Researcher: The target is an AAA domain-containing protein from Pseudomonas, possibly a single domain of it.

Target sequence: MQMNVIRGERATGKTTKLRELAQAAGLAEEEIIHADFFEDDEIEMLVRNRLAKGAKVVCINDCYEATVTHLTRADSSFPADVIIHAVVRA

Starting nanobody, numbered sequentially along the chain: QVQLQESGGGLVQPGGSLRLSCAASGRIFEILVGSWFRQAPGKEREFVAVAVFYLDQAFYADSVQGRFTVSRDDAKNTVYLQMNSLKPEDTAVYYCAIDVRFPDGSHQRYWGQGTQVTVSS

Here is the predicted structure of the unmutated complex.
């Protein structure tokens, strides 16, 4: 999998950029994973279930760096053609 | 302020069933997510199940798939874990977690204190 991490201070348009990436990939607004609703192992489960249903792009908003580390550690178990866009909270 | 009350744990024989309850009290607008985790002695906490109520979707760990079901009763602000075909390997302290939306539009996750489930012959 390819991880695209969006970093920056608050109010720098990170969420808007994520929404644009989601729209370009044909994802509905409700398909964006709001990371602040979940623990990291739940986020991993949500991602894996979408990939099992054929998703090639996953968008994650408002996660922590620990979330990125968690998903990157599991990278070898993800398909090579998957892109994860992740906004890291400031 | 929200408080969670867990109940429904106990001792059960292999092959038996239990239903865990996680009742939220306090002023909430909506339950967004209901989750269950478990921790056996000497092991790390592990994910069991999550229901994403605003998407009408639920996901389960492979070890419980087909045996466990998450549900809710909105009138009681309660999330349930139905556990069927229980095995000794399911013995653990089970923790619920609920993400709630408040009337002001904010949201927060709350954790229950845990309930013991023991599956033993």
């Amino acid at each position: 999998m390819q991880m695209n991490v969006i970093r920056g201070e608050r109010a720098t348009g990170k969420t808007t950029k994520l929404r644009e990436l989601a729209q370009a990939a044909g994802l509905a607004e409700e398909e964006i994973i709001h990371a602040d609703f979940f623990e990291d192992d739940e986020i991993e489960m949500l991602v894996r279930n979408r990939l099992a249903k054929g998703a090639k792009v996953v968008c994650i908003n408002d996660c922590y760096e620990a979330t990125v580390t968690h998903l990157t550690r599991a990278d070898s178990s993800f398909p090579a053609d998957v892109i994860i866009h992740a906004v890291v909270r400031a | 302020q929200v408080q969670l009350q867990e109940s429904g744990g106990g001792l059960v024989q292999p092959g038996g069933s239990l239903r865990l309850s996680c009742a939220a009290s306090g002023r909430i607008f909506e339950i967004l997510v209901g989750s269950w985790f478990r921790q056996a002695p000497g092991k790390e906490r592990e994910f069991v199940a999550v229901a994403v109520f605003y998407l009408d979707q639920a996901f389960y760990a492979d070890s419980v798939q087909g045996r466990f079901t998450v549900s809710r009763d909105d009138a009681k602000n309660t999330v349930y874990l139905q556990m069927n075909s229980l095995k000794p390997e399911d013995t653990a302290v089970y923790y619920c977690a609920i993400d709630v939306r408040f009337p002001d539009g904010s949201h927060q996750r709350y954790w229950g204190q845990g309930t013991q489930v023991t599956v033993s012959s």

Modeller: Every structure and outcome here is a computed prediction, and none has been measured.

Researcher: The binder's V50, in CDR2, rests against the target's E42. Could V50->H boost the predicted affinity?

Modeller: No, it likely reduces binding sharply, so the starting sequence remains the working design. No reliable bound structure emerges for this candidate. Histidine's rigid, polar ring may fit poorly where the small valine sits.

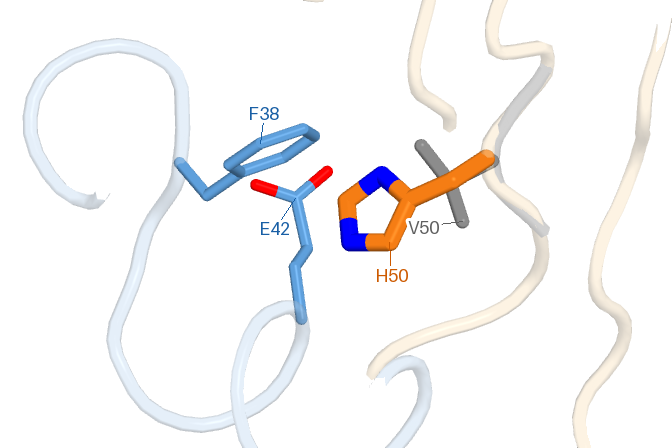
V50->H overlaid on the earlier pose near target F38 and E42, with the old side chain gray, the new one orange and target residues blue. Each close-up shows one of several predicted models, with close polar atoms joined by dashes; a bond that most other predictions lack is treated as absent in the text.

Researcher: In CDR3, R109 forms salt bridges with target E39 and E42, hydrogen-bonds to the backbone of target F37 and leans on F38. How would R109->Y change the modelled interaction?

Modeller: It would greatly weaken it in the prediction, which leaves the binder's placement uncertain. Tyrosine is uncharged and cannot replace either salt bridge, which probably explains the loss.

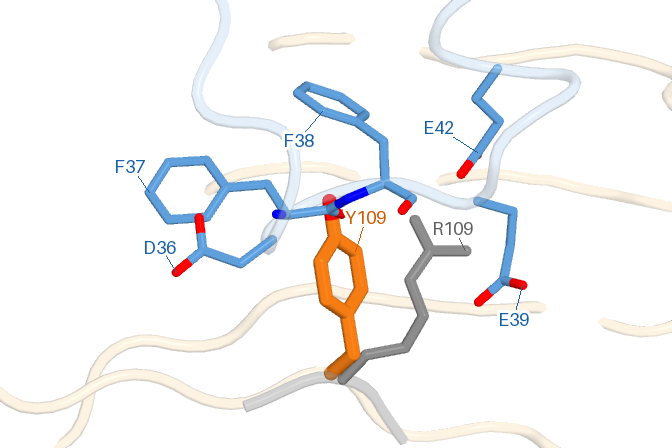
R109->Y overlaid on the earlier pose, with target D36, F37, F38, E39 and E42.

Researcher: H107, also in CDR3, hydrogen-bonds to target D36 and lies against both D36 and F37. If the binder carried H107->K, would its predicted binding get stronger?

Modeller: Yes, it is expected to get stronger, and K107 enters the working design. The lysine contacts target F37 but loses the hydrogen bond. R109 gains contact with that ring and gives up its bridge to E39, while binder L32 and Y54 lose their packing against the ring. Extra positive charge may suit this acidic loop, though lysine forms no salt bridge.

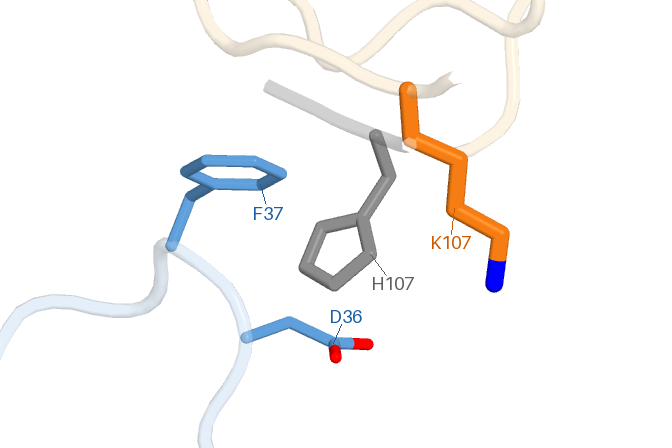
H107->K beside target D36 and F37.

Researcher: V50 now only grazes target F38 and E42. Does the V50->M candidate outperform the working design in predicted binding?

Modeller: Yes, it comes out ahead, and M50 is carried forward. Methionine settles against target F38, E42 and L46. Its long, flexible, nonpolar chain probably fills space that valine leaves empty, bending to fit in a way histidine's ring cannot.

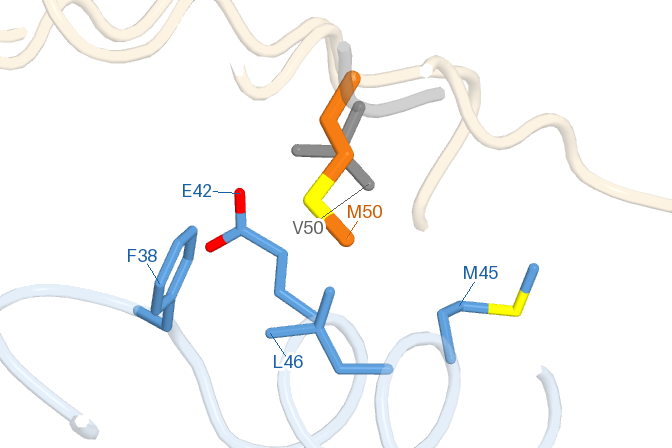
V50->M among target F38, E42, M45 and L46.

Researcher: Nearby in CDR2, V52 sits against target F38. Could V52->K improve the computed affinity?

Modeller: No, it likely cuts binding severely, and V52 stays. The model finds no dependable arrangement for the pair. Burying a charge beside a phenylalanine is probably costly, even on a target with so many acidic residues close by.

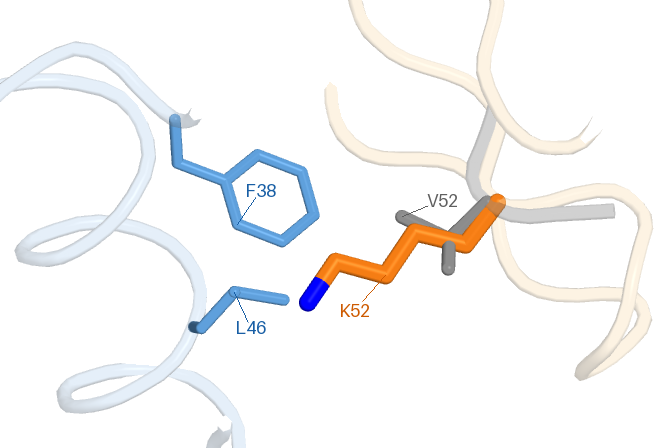
V52->K overlaid on the earlier pose, with target F38 and L46.

Researcher: The binder's Q108, in CDR3, just brushes target F37. How would Q108->A affect predicted binding?

Modeller: It would weaken it considerably in the model, so glutamine is kept. Alanine brushes the same ring, and the contacts don't explain the drop. Glutamine might help hold CDR3 in shape, but that is a guess.

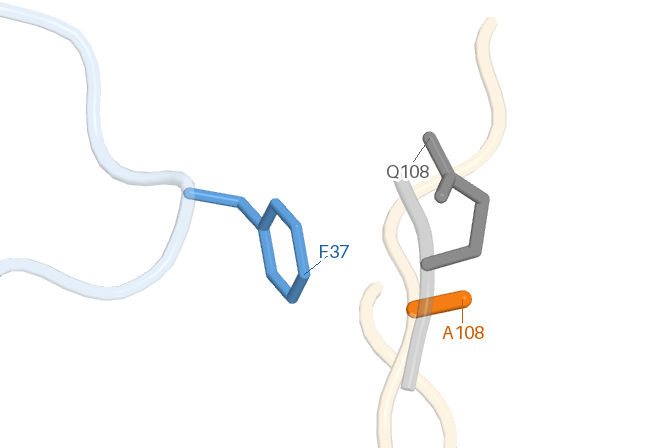
Q108->A next to target F37.

Researcher: Y54 in CDR2 makes only glancing contact with target D36 and F38. With Y54->P, would the binder be expected to hold on more tightly?

Modeller: No, its predicted hold would be far weaker, and Y54 remains. The complex has no trustworthy geometry. Proline restricts the backbone and removes an amide hydrogen, so it may distort the loop that presents M50 and V52.

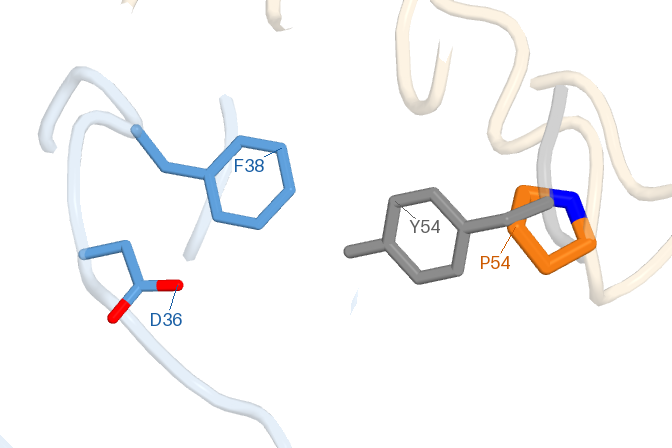
Y54->P overlaid on the earlier pose, with target D36 and F38.

Researcher: In the current model, K107 only skims target D36 and F37. Does a K107->F candidate beat the working design in computed binding?

Modeller: No, it falls far behind, with no convincing docked position. Although phenylalanine could in principle stack on target F37, it removes a positive charge near D36. This exposed spot seems to prefer a flexible, charged chain to a hydrophobic ring.

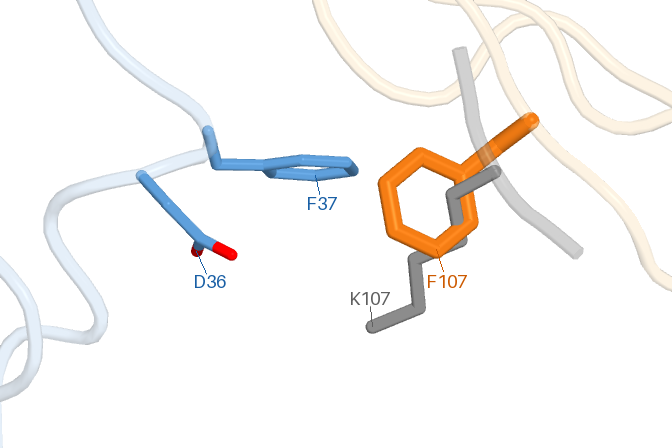
K107->F with target D36 and F37.

Researcher: The binder's D99, in CDR3, lies against target F37. Could D99->A raise the predicted affinity?

Modeller: No, binding likely stays level, and the working design keeps D99. Alanine still meets target F37, and binder L32, V33 and Y54 now join it there, while binder F47 loses contact with target D41. The aspartate's charge seems dispensable, and the extra contacts bring no net gain.

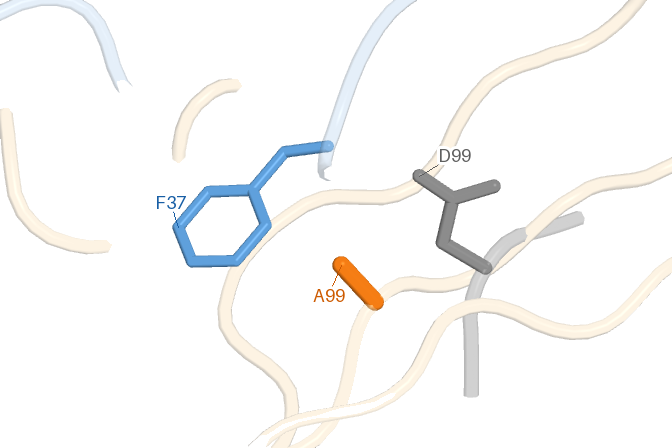
D99->A against target F37.

Researcher: With K107 and M50 in place, R109 bridges to target E42, touches target F37 and hydrogen-bonds to its backbone. How would R109->Y change the modelled interaction in this setting?

Modeller: It would again weaken it greatly, leaving no credible predicted complex. Arginine stays. The lysine at 107 apparently cannot stand in for it, which suggests that the charge pairing with E42 and the backbone hydrogen bond matter more than an added ring.

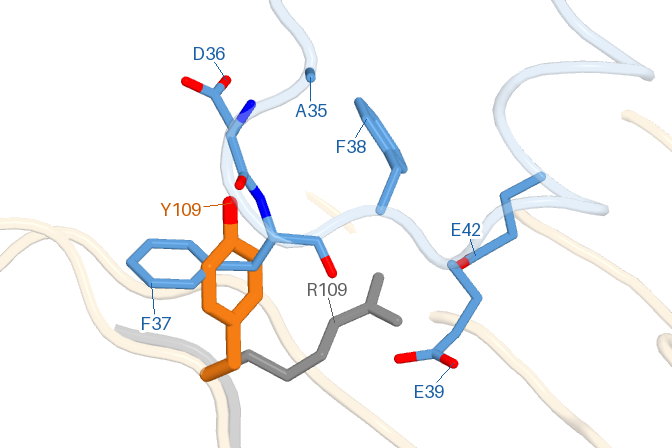
R109->Y overlaid on the earlier pose, with target A35, D36, F37, F38, E39 and E42.

Researcher: Back to D99 and its contact with target F37. If the binder carried D99->E, would its computed binding strengthen?

Modeller: No, it is predicted to stay about the same, so the edit is not adopted. Glutamate keeps the contact, and binder Q108 also comes against target F37. However, the longer chain brings its negative charge close to target D36, and that repulsion may cancel any benefit.

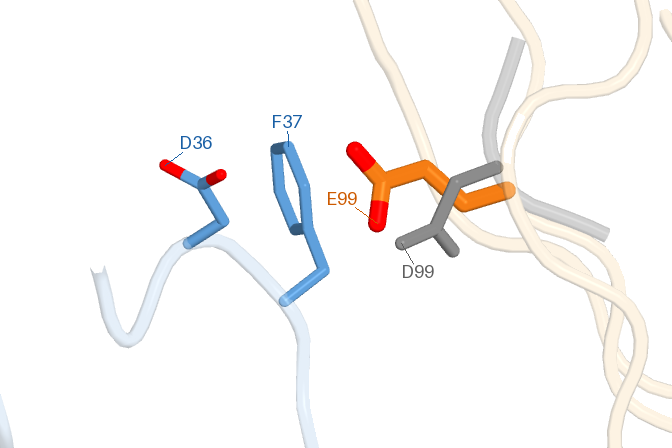
D99->E near target D36 and F37.

Researcher: V33 in CDR1 presses on target F38. Does the V33->A candidate do better than the working design in predicted binding?

Modeller: No, it does much worse, and valine is retained. Alanine hardly reaches F38. Losing two methyl groups probably opens a gap in the nonpolar cradle that binder V33, M50 and V52 form around that ring.

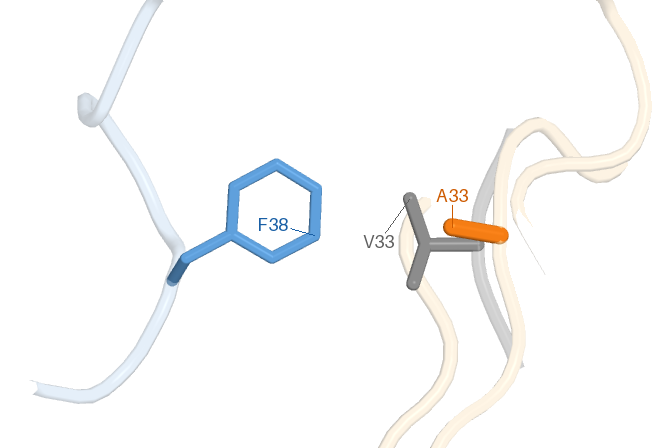
V33->A beside target F38.

Researcher: The binder's S35, at the end of CDR1, hydrogen-bonds to target E42. Could S35->I increase the modelled affinity?

Modeller: No, it likely lowers binding drastically, so S35 stays. The prediction settles on no clear binding mode. Isoleucine has no hydroxyl and is much bulkier, so it probably crowds E42 while depriving its carboxylate of a partner.

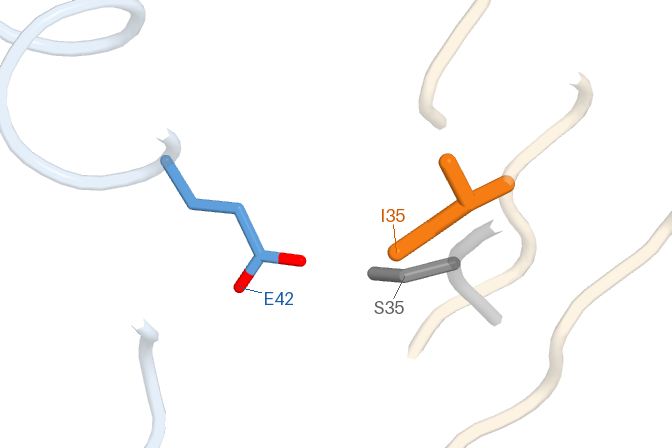
S35->I beside target E42.

Researcher: D99 still rests on target F37. What would D99->L do to the predicted interaction?

Modeller: It would weaken it a great deal in the model, and aspartate is kept. Leucine touches target F37, and binder K107 gains contact there too, so the contacts offer no explanation. Since alanine and glutamate are tolerated in this same design, leucine's branched, nonpolar bulk may disturb the base of CDR3.

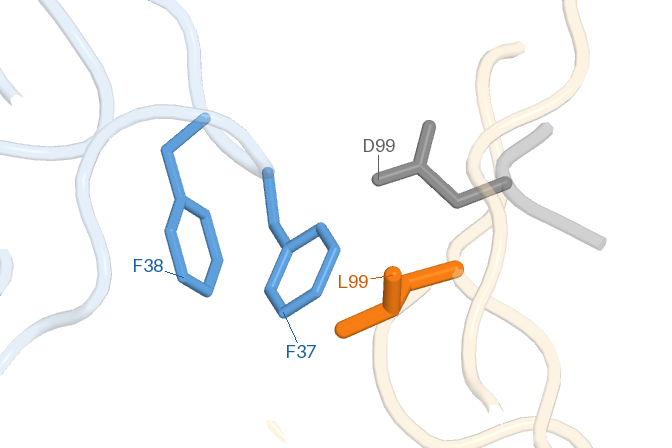
D99->L with target F37 and F38.

Researcher: F59 in CDR2 lies against L46 and N49 on the target's helix. If the binder carried F59->D, would its expected binding be stronger?

Modeller: No, predicted binding would be roughly unchanged, and the working design stays as it is. Aspartate trades contact with L46 for M45, keeps touching N49 and adds a hydrogen bond to it. The aromatic ring appears unnecessary, or else the new bond offsets its loss.

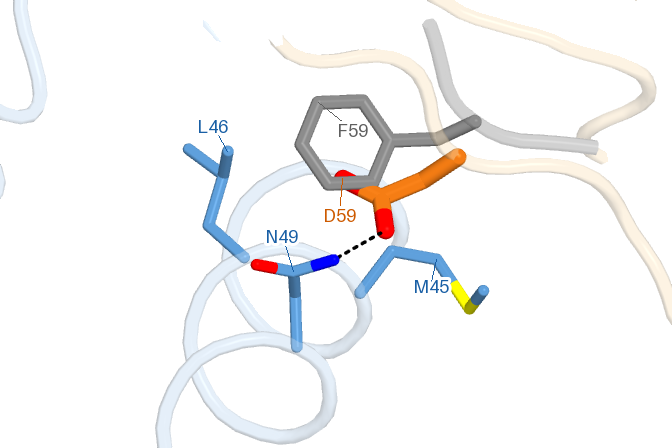
F59->D alongside target M45, L46 and N49.

Researcher: Take the same F59, against target L46 and N49. Does the F59->V candidate outperform the working design in modelled binding?

Modeller: Yes, it does, and V59 joins the working design. Valine nestles against target M45 and N49. Elsewhere, K107 gains contact with target F37 and V52 loses its packing on F38. Both smaller residues reach M45, but valine may suit that nonpolar neighbour better because it brings no charge.

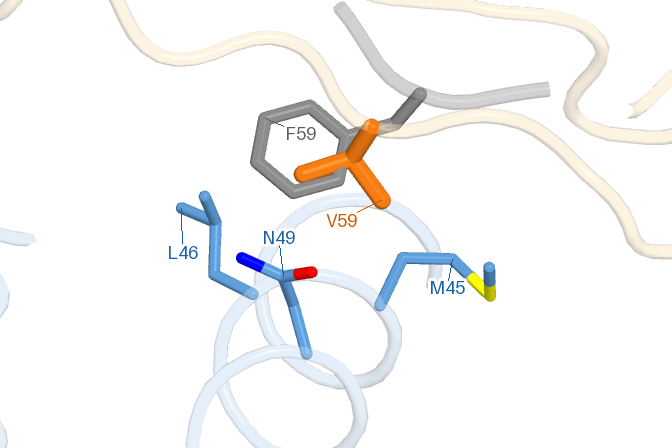
F59->V alongside target M45, L46 and N49.

Researcher: With V59 present, D99 continues to touch target F37. Could D99->E boost the predicted affinity here?

Modeller: No, this time it likely reduces binding, so D99 remains. Glutamate holds the same contact, but the surroundings shift. Binder L32 gains contact with target F37 and V52 with F38, while R109 comes off target F37. The binder's own F37 moves from target E39 to D41, and binder R45 loses its salt bridge to E39. Those losses may outweigh the gains, and an edit that is neutral in one background need not be in another.

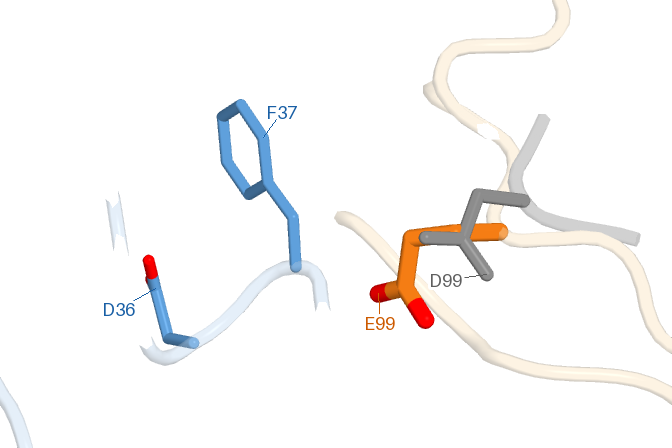
D99->E with target D36 and F37.

Researcher: Which design comes out best overall?

Modeller: The one carrying H107->K, V50->M and F59->V. Its predicted binding is far better than the starting nanobody's, and its interface is modelled with confidence.

Final sequence: QVQLQESGGGLVQPGGSLRLSCAASGRIFEILVGSWFRQAPGKEREFVAMAVFYLDQAVYADSVQGRFTVSRDDAKNTVYLQMNSLKPEDTAVYYCAIDVRFPDGSKQRYWGQGTQVTVSS

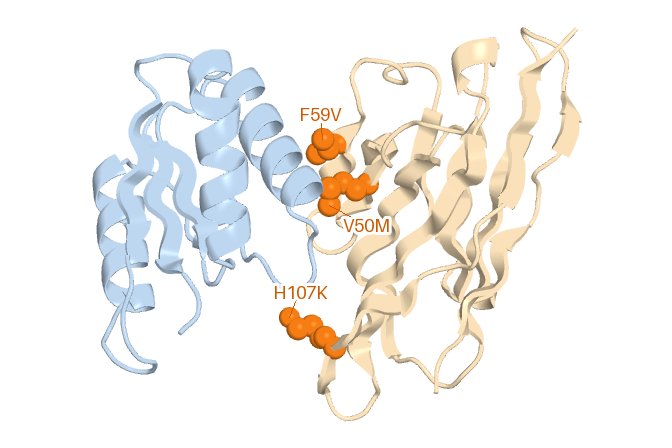
The whole final complex, with the target pale blue, the binder pale orange and the side chains that differ from the start as orange spheres.

Researcher: What does this target want from a binder?

Modeller: The predictions favor polar partners for its acidic residues and well-fitted nonpolar ones for its hydrophobic patch. Target E42 is central, taking a hydrogen bond from the small S35 and a salt bridge from R109. The binder's framework supports this, with R45 pairing with target E39, and F37, F47 and W111 covering the stretch from E39 to M45.

Around target F38 and L46, the models prefer valine at binder position 33, flexible methionine at 50 and valine over lysine at 52. Beside target M45 and N49, compact valine does best at 59. Near target D36 and F37, they favor lysine at 107 and keeping Q108, while no replacement tried at 99 improves on aspartate.

They argue against removing E42's polar partners, shrinking V33, or placing a charge against F38. Histidine at 50, proline at 54, leucine at 99 and phenylalanine at 107 are also disfavored. Extra contacts with target F37 alone are no guarantee of better predicted binding.